Substitutions in a nanobody against a dTTP/UTP pyrophosphatase

The target is a dTTP/UTP pyrophosphatase from Lachnospiraceae: MIDQQDVLVLASQSPRRRELLSRVGIAFRVTPSTVEERITKTAPDEVVRELSFQKAEDVASKEPEGVWVLGADTVVALAGKILGKPADAEEAKDMLRQLSGRSHSVYTGVTLYRRMDGKTTAETFSEETKVTFYPMTEDEICRYVDSGDPMDKAGAYGIQGPAAAFIQCIEGDYNNVVGLPVAAVYQRWKEILRHGK

The starting binder is this nanobody, numbered sequentially: EVQLVESGGGLVQPGGSLRLSCAASGFSFGVFYMSWVRQAPGKGLEWIGRINTLDSTRYNPSLKSLVTISRDNSKNTLYLQMNSLRAEDTATYYCARNFRGTPGGSIDALDYWGQGTTVTVSS

Co-folded model of the target and the binder:
Amino acid sequence: MIDQQDVLVLASQSPRRRELLSRVGIAFRVTPSTVEERITKTAPDEVVRELSFQKAEDVASKEPEGVWVLGADTVVALAGKILGKPADAEEAKDMLRQLSGRSHSVYTGVTLYRRMDGKTTAETFSEETKVTFYPMTEDEICRYVDSGDPMDKAGAYGIQGPAAAFIQCIEGDYNNVVGLPVAAVYQRWKEILRHGK
Amino acid sequence: EVQLVESGGGLVQPGGSLRLSCAASGFSFGVFYMSWVRQAPGKGLEWIGRINTLDSTRYNPSLKSLVTISRDNSKNTLYLQMNSLRAEDTATYYCARNFRGTPGGSIDALDYWGQGTTVTVSS
Repeated sequence: MIDQQDVLVLASQSPRRRELLSRVGIAFRVTPSTVEERITKTAPDEVVRELSFQKAEDVASKEPEGVWVLGADTVVALAGKILGKPADAEEAKDMLRQLSGRSHSVYTGVTLYRRMDGKTTAETFSEETKVTFYPMTEDEICRYVDSGDPMDKAGAYGIQGPAAAFIQCIEGDYNNVVGLPVAAVYQRWKEILRHGK
Repeated sequence: EVQLVESGGGLVQPGGSLRLSCAASGFSFGVFYMSWVRQAPGKGLEWIGRINTLDSTRYNPSLKSLVTISRDNSKNTLYLQMNSLRAEDTATYYCARNFRGTPGGSIDALDYWGQGTTVTVSS
């Protein structure tokens, strides 16, 4: 029987984050965050750190003491500007035209959070992966947008889908672009488990 | 606390122009999409348009020729320029913030609203 304090609580419903944690063998369960996002930072790395902390703190308030919670937030940033999800196909095309033939960054903030004996322990970090696109033709952009893949994704693309054909290279952790820097999470979680509760 | 304060409303003649401002505070203005909405007397809310984080705009098709949205992130201010105003453009005009990560173009995607500023177009 696994000690409940050795089961990580993921404060996210993201299927991609769940798959990544499972892939590396981290025992976890899901309690989604319902906190209203409050953003006071502007720099993308600071924004994802701030939001990951808020999500972890929210879920930790709903969990028993001694339980570790993982909060995360991921953004796509071009020239320091955070890109949201496209409102429609035309905005998706506009975003892809902006990314075409250029480099941009994907930032994920991660917070590992625990309450115990009136004390809060939190470790927050961010991971940046630089992504470089080949120039895309208008026809390629239109076909990709017509697939529907961009519409539920920040920056109007997903690295695991058809946009893979346009990605020239990355510098950093591929899984960070998917949705979680799971290797860094694993190393931090291993140290937490080694030192006990 | 999020605050949005509209200004620049008033009486204008048909065919005239007016620029509304919205001063934002209590949040990181430039990382949010921002919207304008109006409500004519006795009518429901009508979405006017929004500006995204790259300053790209989208408008209600019925208003596209009449309005221009812009923003100045250094002043935390959103603007609505209206031209060739008609009596039917008489309304209360609201500045509103979009939920992060939501598509624009829906009133349901707006989490904080200003108090509104009234524009009257009268012959």

All structures and binding effects described here are computed, not measured.

The first candidate changes binder leucine 54 to glutamate and is predicted to grip the target far worse. Leu54, in the CDR2 loop, rests against target Lys81 and Leu83. The variant has no reliable pose, so we can only infer that this spot prefers a nonpolar side chain, despite the nearby lysine. The starting design remains the baseline, the design each candidate is built on and compared with.

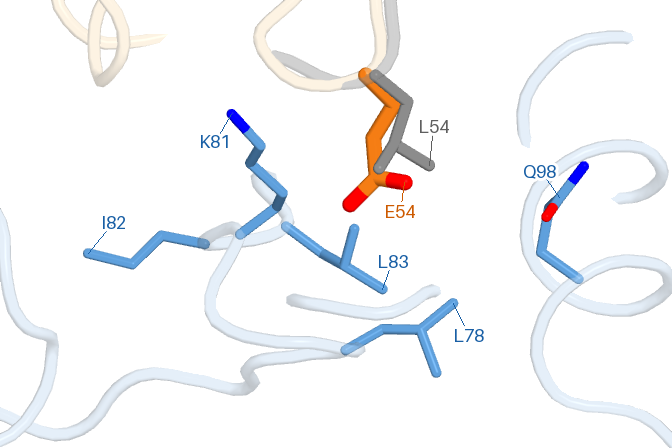
Leucine 54 (old, gray) to glutamate (new, orange), overlaid on the earlier pose near target Lys81 and Leu83 (blue). The close-ups each come from a single predicted structure, whose polar contacts are dashed; some don't hold up in repeat predictions, and the text doesn't count them.

After serine 28 to leucine, in CDR1, predicted binding deteriorates sharply. Ser28 nestles against target Ile39 and Thr40, hydrogen bonding to Thr42 and the backbone of Ile39 and Lys41. The variant cannot be placed with confidence. Leucine lacks a hydroxyl and may be too bulky, and serine stays.

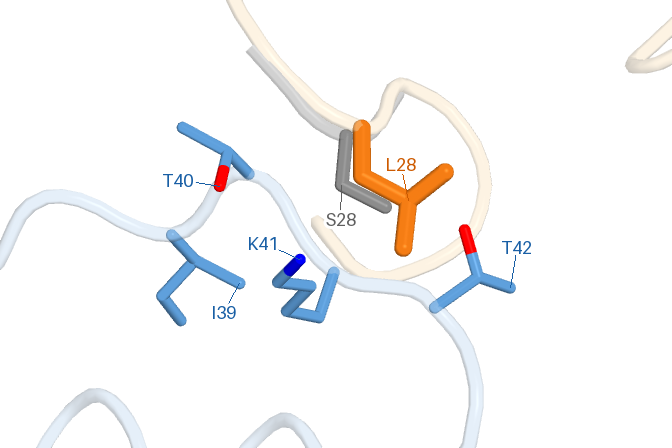
Serine 28 to leucine, overlaid on the earlier pose beside target Ile39 through Thr42.

Changing phenylalanine 32 to serine, also in CDR1, greatly reduces modelled engagement. The ring lies against target Ile39, and without it no dependable pose emerges. Serine is probably too small and polar to cover that hydrophobic side chain.

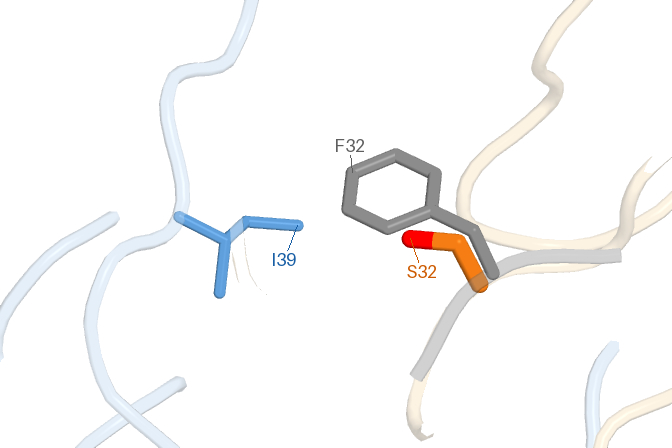
Phenylalanine 32 to serine, with target Ile39.

For arginine 50 to glutamine, in CDR2, the computed binding outlook is positive. Arginine forms a salt bridge with target Glu91, whereas glutamine only grazes Ala87 and Glu91. Binder Asn52 now packs against that glutamate, so the shorter side chain may let its neighbor settle closer. A salt bridge is not always worth keeping, and this candidate becomes the baseline.

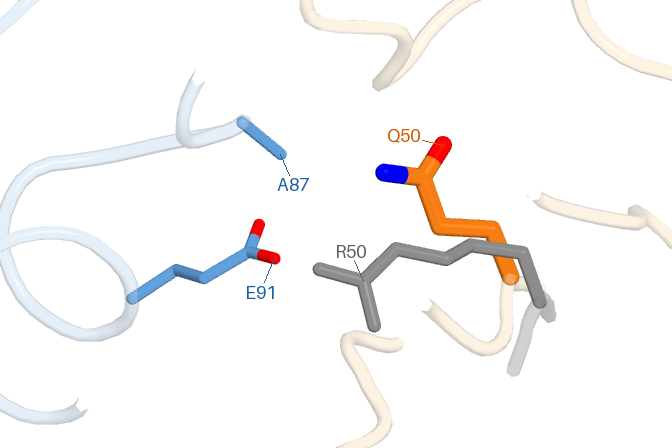
Arginine 50 to glutamine, with target Ala87 and Glu91.

Introducing glycine 30 to serine in CDR1 and threonine 57 to alanine in CDR2 is expected to raise binding. Ser30 brushes target Thr42, where glycine had no lasting contact, and position 57 makes none before or after. These contacts do not explain the gain. Both substitutions carry forward.

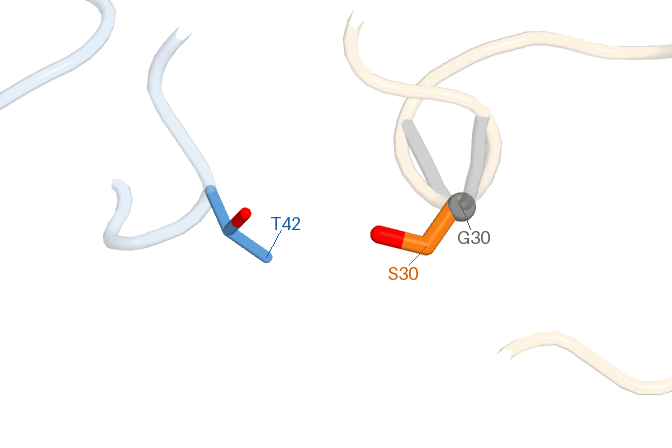
Glycine 30 to serine, with target Thr42.

With glycine 101 to tyrosine and proline 103 to isoleucine, both in CDR3, the predicted grip is much weaker. Gly101 hydrogen bonds through its backbone to target Lys85, against which binder Pro103 also rests. Tyrosine instead bonds to target Glu37 and Asp73, and isoleucine meets Ala87. Replacing glycine and proline may disturb the loop's shape more than these contacts repay, and the pair is dropped.

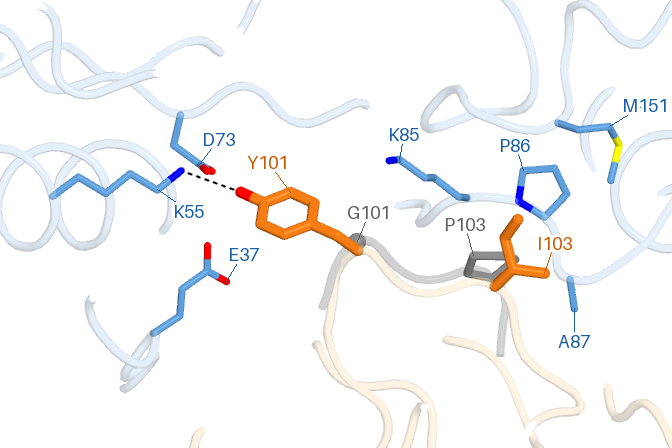
Glycine 101 to tyrosine and proline 103 to isoleucine, with target Glu37, Asp73, Lys85 and Ala87.

After tyrosine 33 to alanine in CDR1 and asparagine 52 to serine in CDR2, modelled binding falls steeply. Both original residues hydrogen bond to target Glu91, and the tyrosine also engages target Gly84 and Lys85. Alanine loses these contacts, and serine scarcely reaches Glu91. Either loss could be responsible.

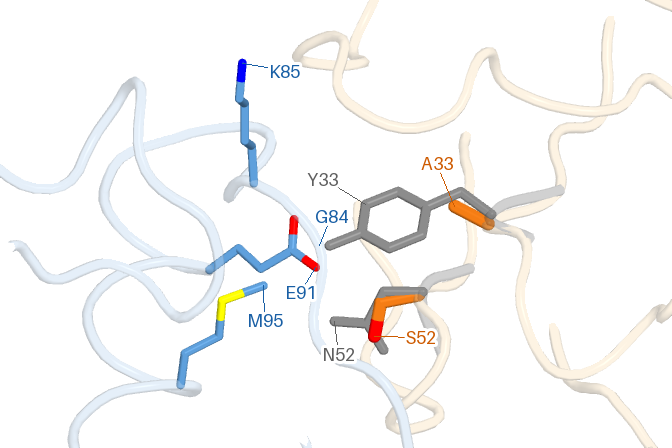
Tyrosine 33 to alanine and asparagine 52 to serine, with target Gly84, Lys85 and Glu91.

Returning serine 30 to glycine while changing proline 103 to valine strongly reduces predicted engagement. The light touch on target Thr42 disappears, and valine trades proline's packing against target Lys85 for glancing contact with Pro86 and Ala87. Both candidates lacking the proline fare badly, though neither isolates its role.

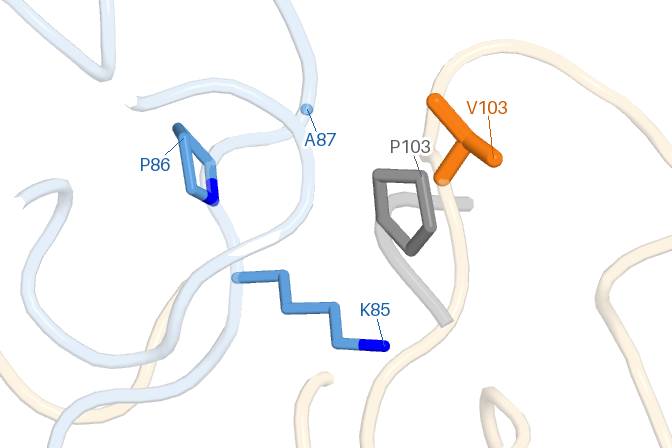
Proline 103 to valine, with target Lys85, Pro86 and Ala87.

For asparagine 52 to glutamate, the computed outlook is strongly negative. Asn52 packs against and hydrogen bonds to target Glu91. The variant yields no trustworthy pose, but a plausible cause is repulsion, since an acid replaces a neutral hydrogen bond donor beside another acid.

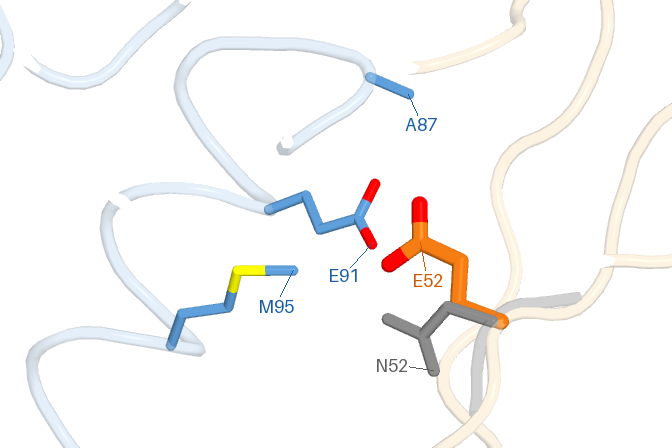
Asparagine 52 to glutamate, overlaid on the earlier pose near target Ala87, Glu91 and Met95.

Introducing arginine 100 to histidine, in CDR3, is expected to lower binding greatly. Arg100 forms salt bridges with target Glu37 and Asp73, while histidine merely leans on Ile39. Binder Ser28 also loses its bond to target Thr42. Reaching the acids apparently outweighs arginine's closeness to the target's positive Lys55.

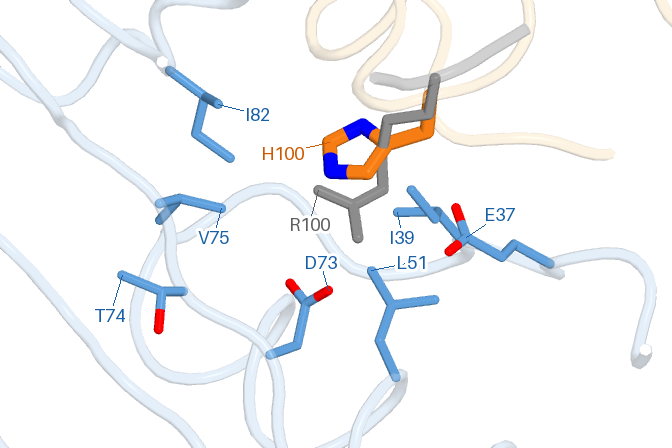
Arginine 100 to histidine, with target Glu37, Ile39 and Asp73.

With arginine 58 to tyrosine, in CDR2, the binder is predicted to grip better. Arginine lies along target Asp88, Glu90 and Glu91, forming a salt bridge with Asp88. Tyrosine covers Glu90, Glu91 and Asp94 and hydrogen bonds to Asp94, suggesting that a ring with a polar tip suits this acidic helix. Elsewhere, binder Ser28 exchanges its bond to target Thr42 for bonds to the Ile39 and Thr40 backbone. Binder Val31 shifts from target Ile39 to Thr42, and binder Tyr33 loses its bond to target Lys85. This is the new baseline.

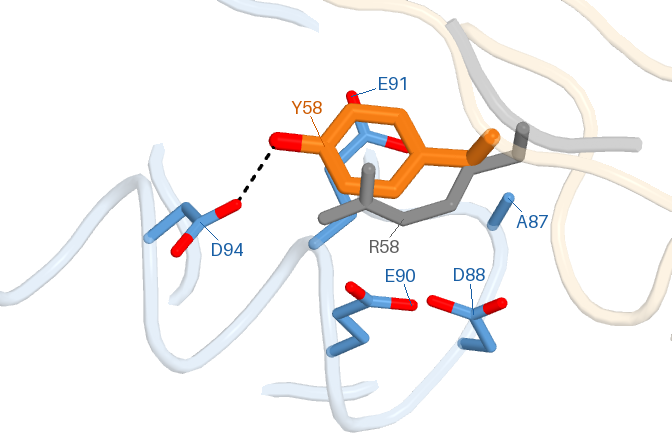
Arginine 58 to tyrosine, with target Asp88, Glu90, Glu91 and Asp94.

After serine 28 to alanine and valine 31 to serine, both in CDR1, computed binding deteriorates markedly. Alanine gives up serine's bonds to the target backbone from Ile39 to Lys41 and only skims Thr42. Binder Ser31 replaces valine's packing against target Thr42 with faint contacts there and at Lys81. The hydroxyl at position 28 again looks important, although the second substitution clouds the comparison.

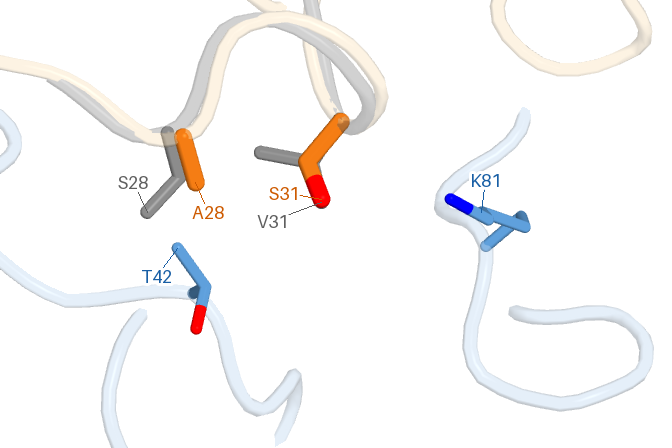
Serine 28 to alanine and valine 31 to serine near target Thr42 and Lys81, with the old binder overlaid on the new pose.

Changing arginine 97 to methionine and arginine 100 to threonine, in CDR3, leaves modelled engagement far below the baseline. Methionine loses Arg97's marginal contact with target Glu36 and Glu37. Threonine keeps the backbone bond to target Lys85 but, like histidine, forfeits the salt bridges, probably the greater cost.

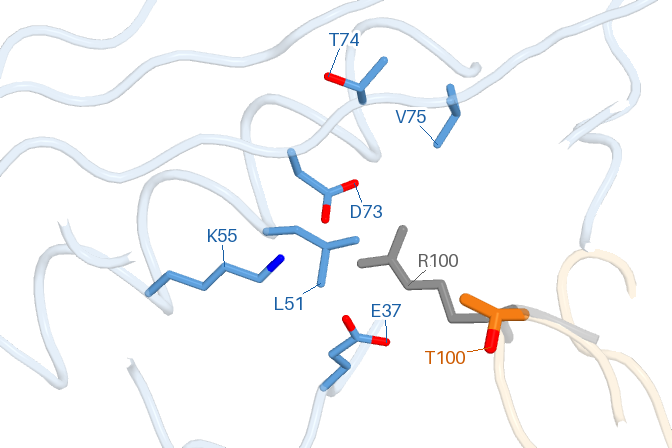
Arginine 100 to threonine, with target Glu37, Lys55 and Asp73.

For tyrosine 33 to phenylalanine with phenylalanine 99 to tyrosine, the predicted outlook is very poor. Phe33 still meets target Gly84 and adds Met95, but loses the hydrogen bonds to Gly84 and Glu91. In CDR3, Phe99 sits among target Ile39, Val47, Leu51, Val75 and Ile82, whereas tyrosine only grazes Glu37. The pair seems to remove a hydroxyl where it has partners and add one where the surroundings are oily.

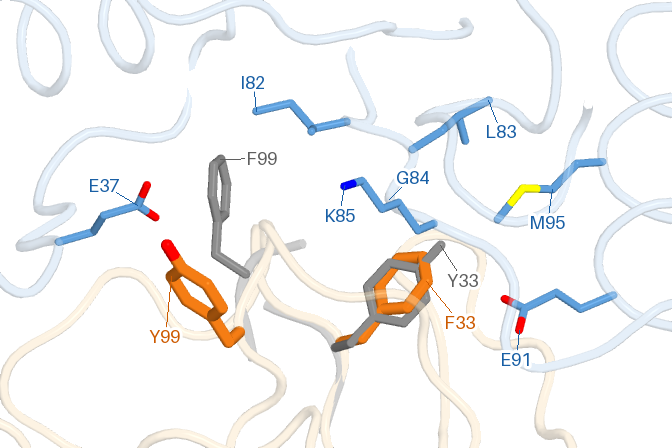
Tyrosine 33 to phenylalanine and phenylalanine 99 to tyrosine, with target Glu37, Gly84, Glu91 and Met95.

Introducing glycine 101 to serine is expected to lower binding substantially. Serine makes a backbone hydrogen bond to target Lys85, which glycine touches only lightly in this baseline. However, binder Phe99 loses target Ile39 and Val47, and binder Gln50 loses a bond to target Glu91. Added contacts from binder Val31 and Tyr112 apparently do not compensate. As with tyrosine, a side chain here may distort CDR3, and glycine stays.

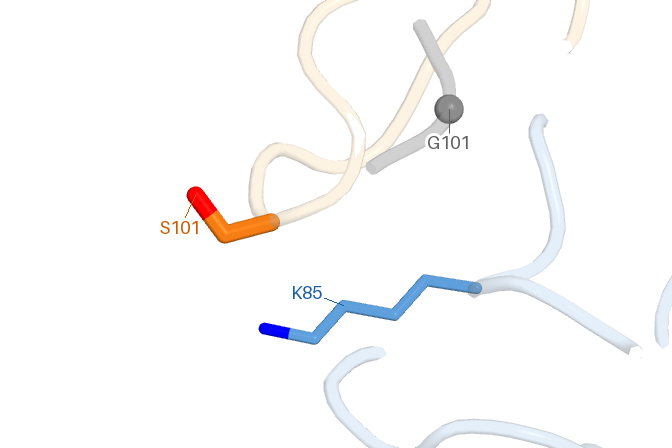
Glycine 101 to serine near target Lys85, with the old binder overlaid on the new pose.

The best design carries Ser30, Gln50, Ala57 and Tyr58, has a confidently modelled interface, and is predicted to bind far better than the start: EVQLVESGGGLVQPGGSLRLSCAASGFSFSVFYMSWVRQAPGKGLEWIGQINTLDSAYYNPSLKSLVTISRDNSKNTLYLQMNSLRAEDTATYYCARNFRGTPGGSIDALDYWGQGTTVTVSS

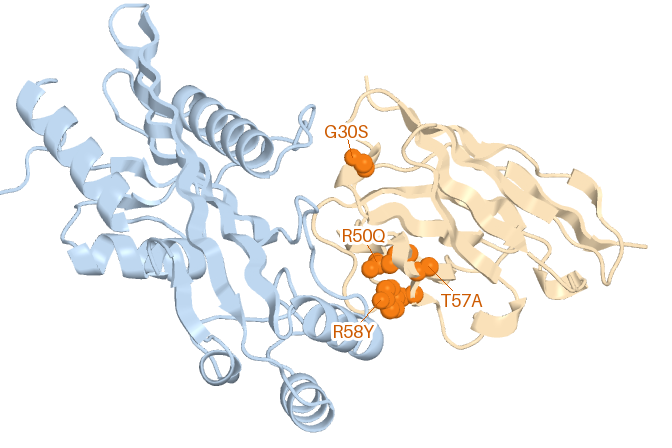
The final complex, with the target pale blue, the binder pale orange and the substituted side chains as orange spheres.

The predictions favor a binder with a small hydroxyl side chain at position 28, against the target backbone from Ile39 to Lys41, and arginine at 100, reaching target Glu37 and Asp73. They favor nonpolar side chains at binder positions 32, 54 and probably 99, facing target Ile39, Leu83 and the cluster around Val75, respectively. Along the target's acidic helix, they prefer neutral hydrogen bonding groups: the binder's Gln50, Asn52, Tyr58 and probably Tyr33. They argue against glutamate at binder positions 52 and 54, against replacing Gly101 and, less certainly, against replacing Pro103.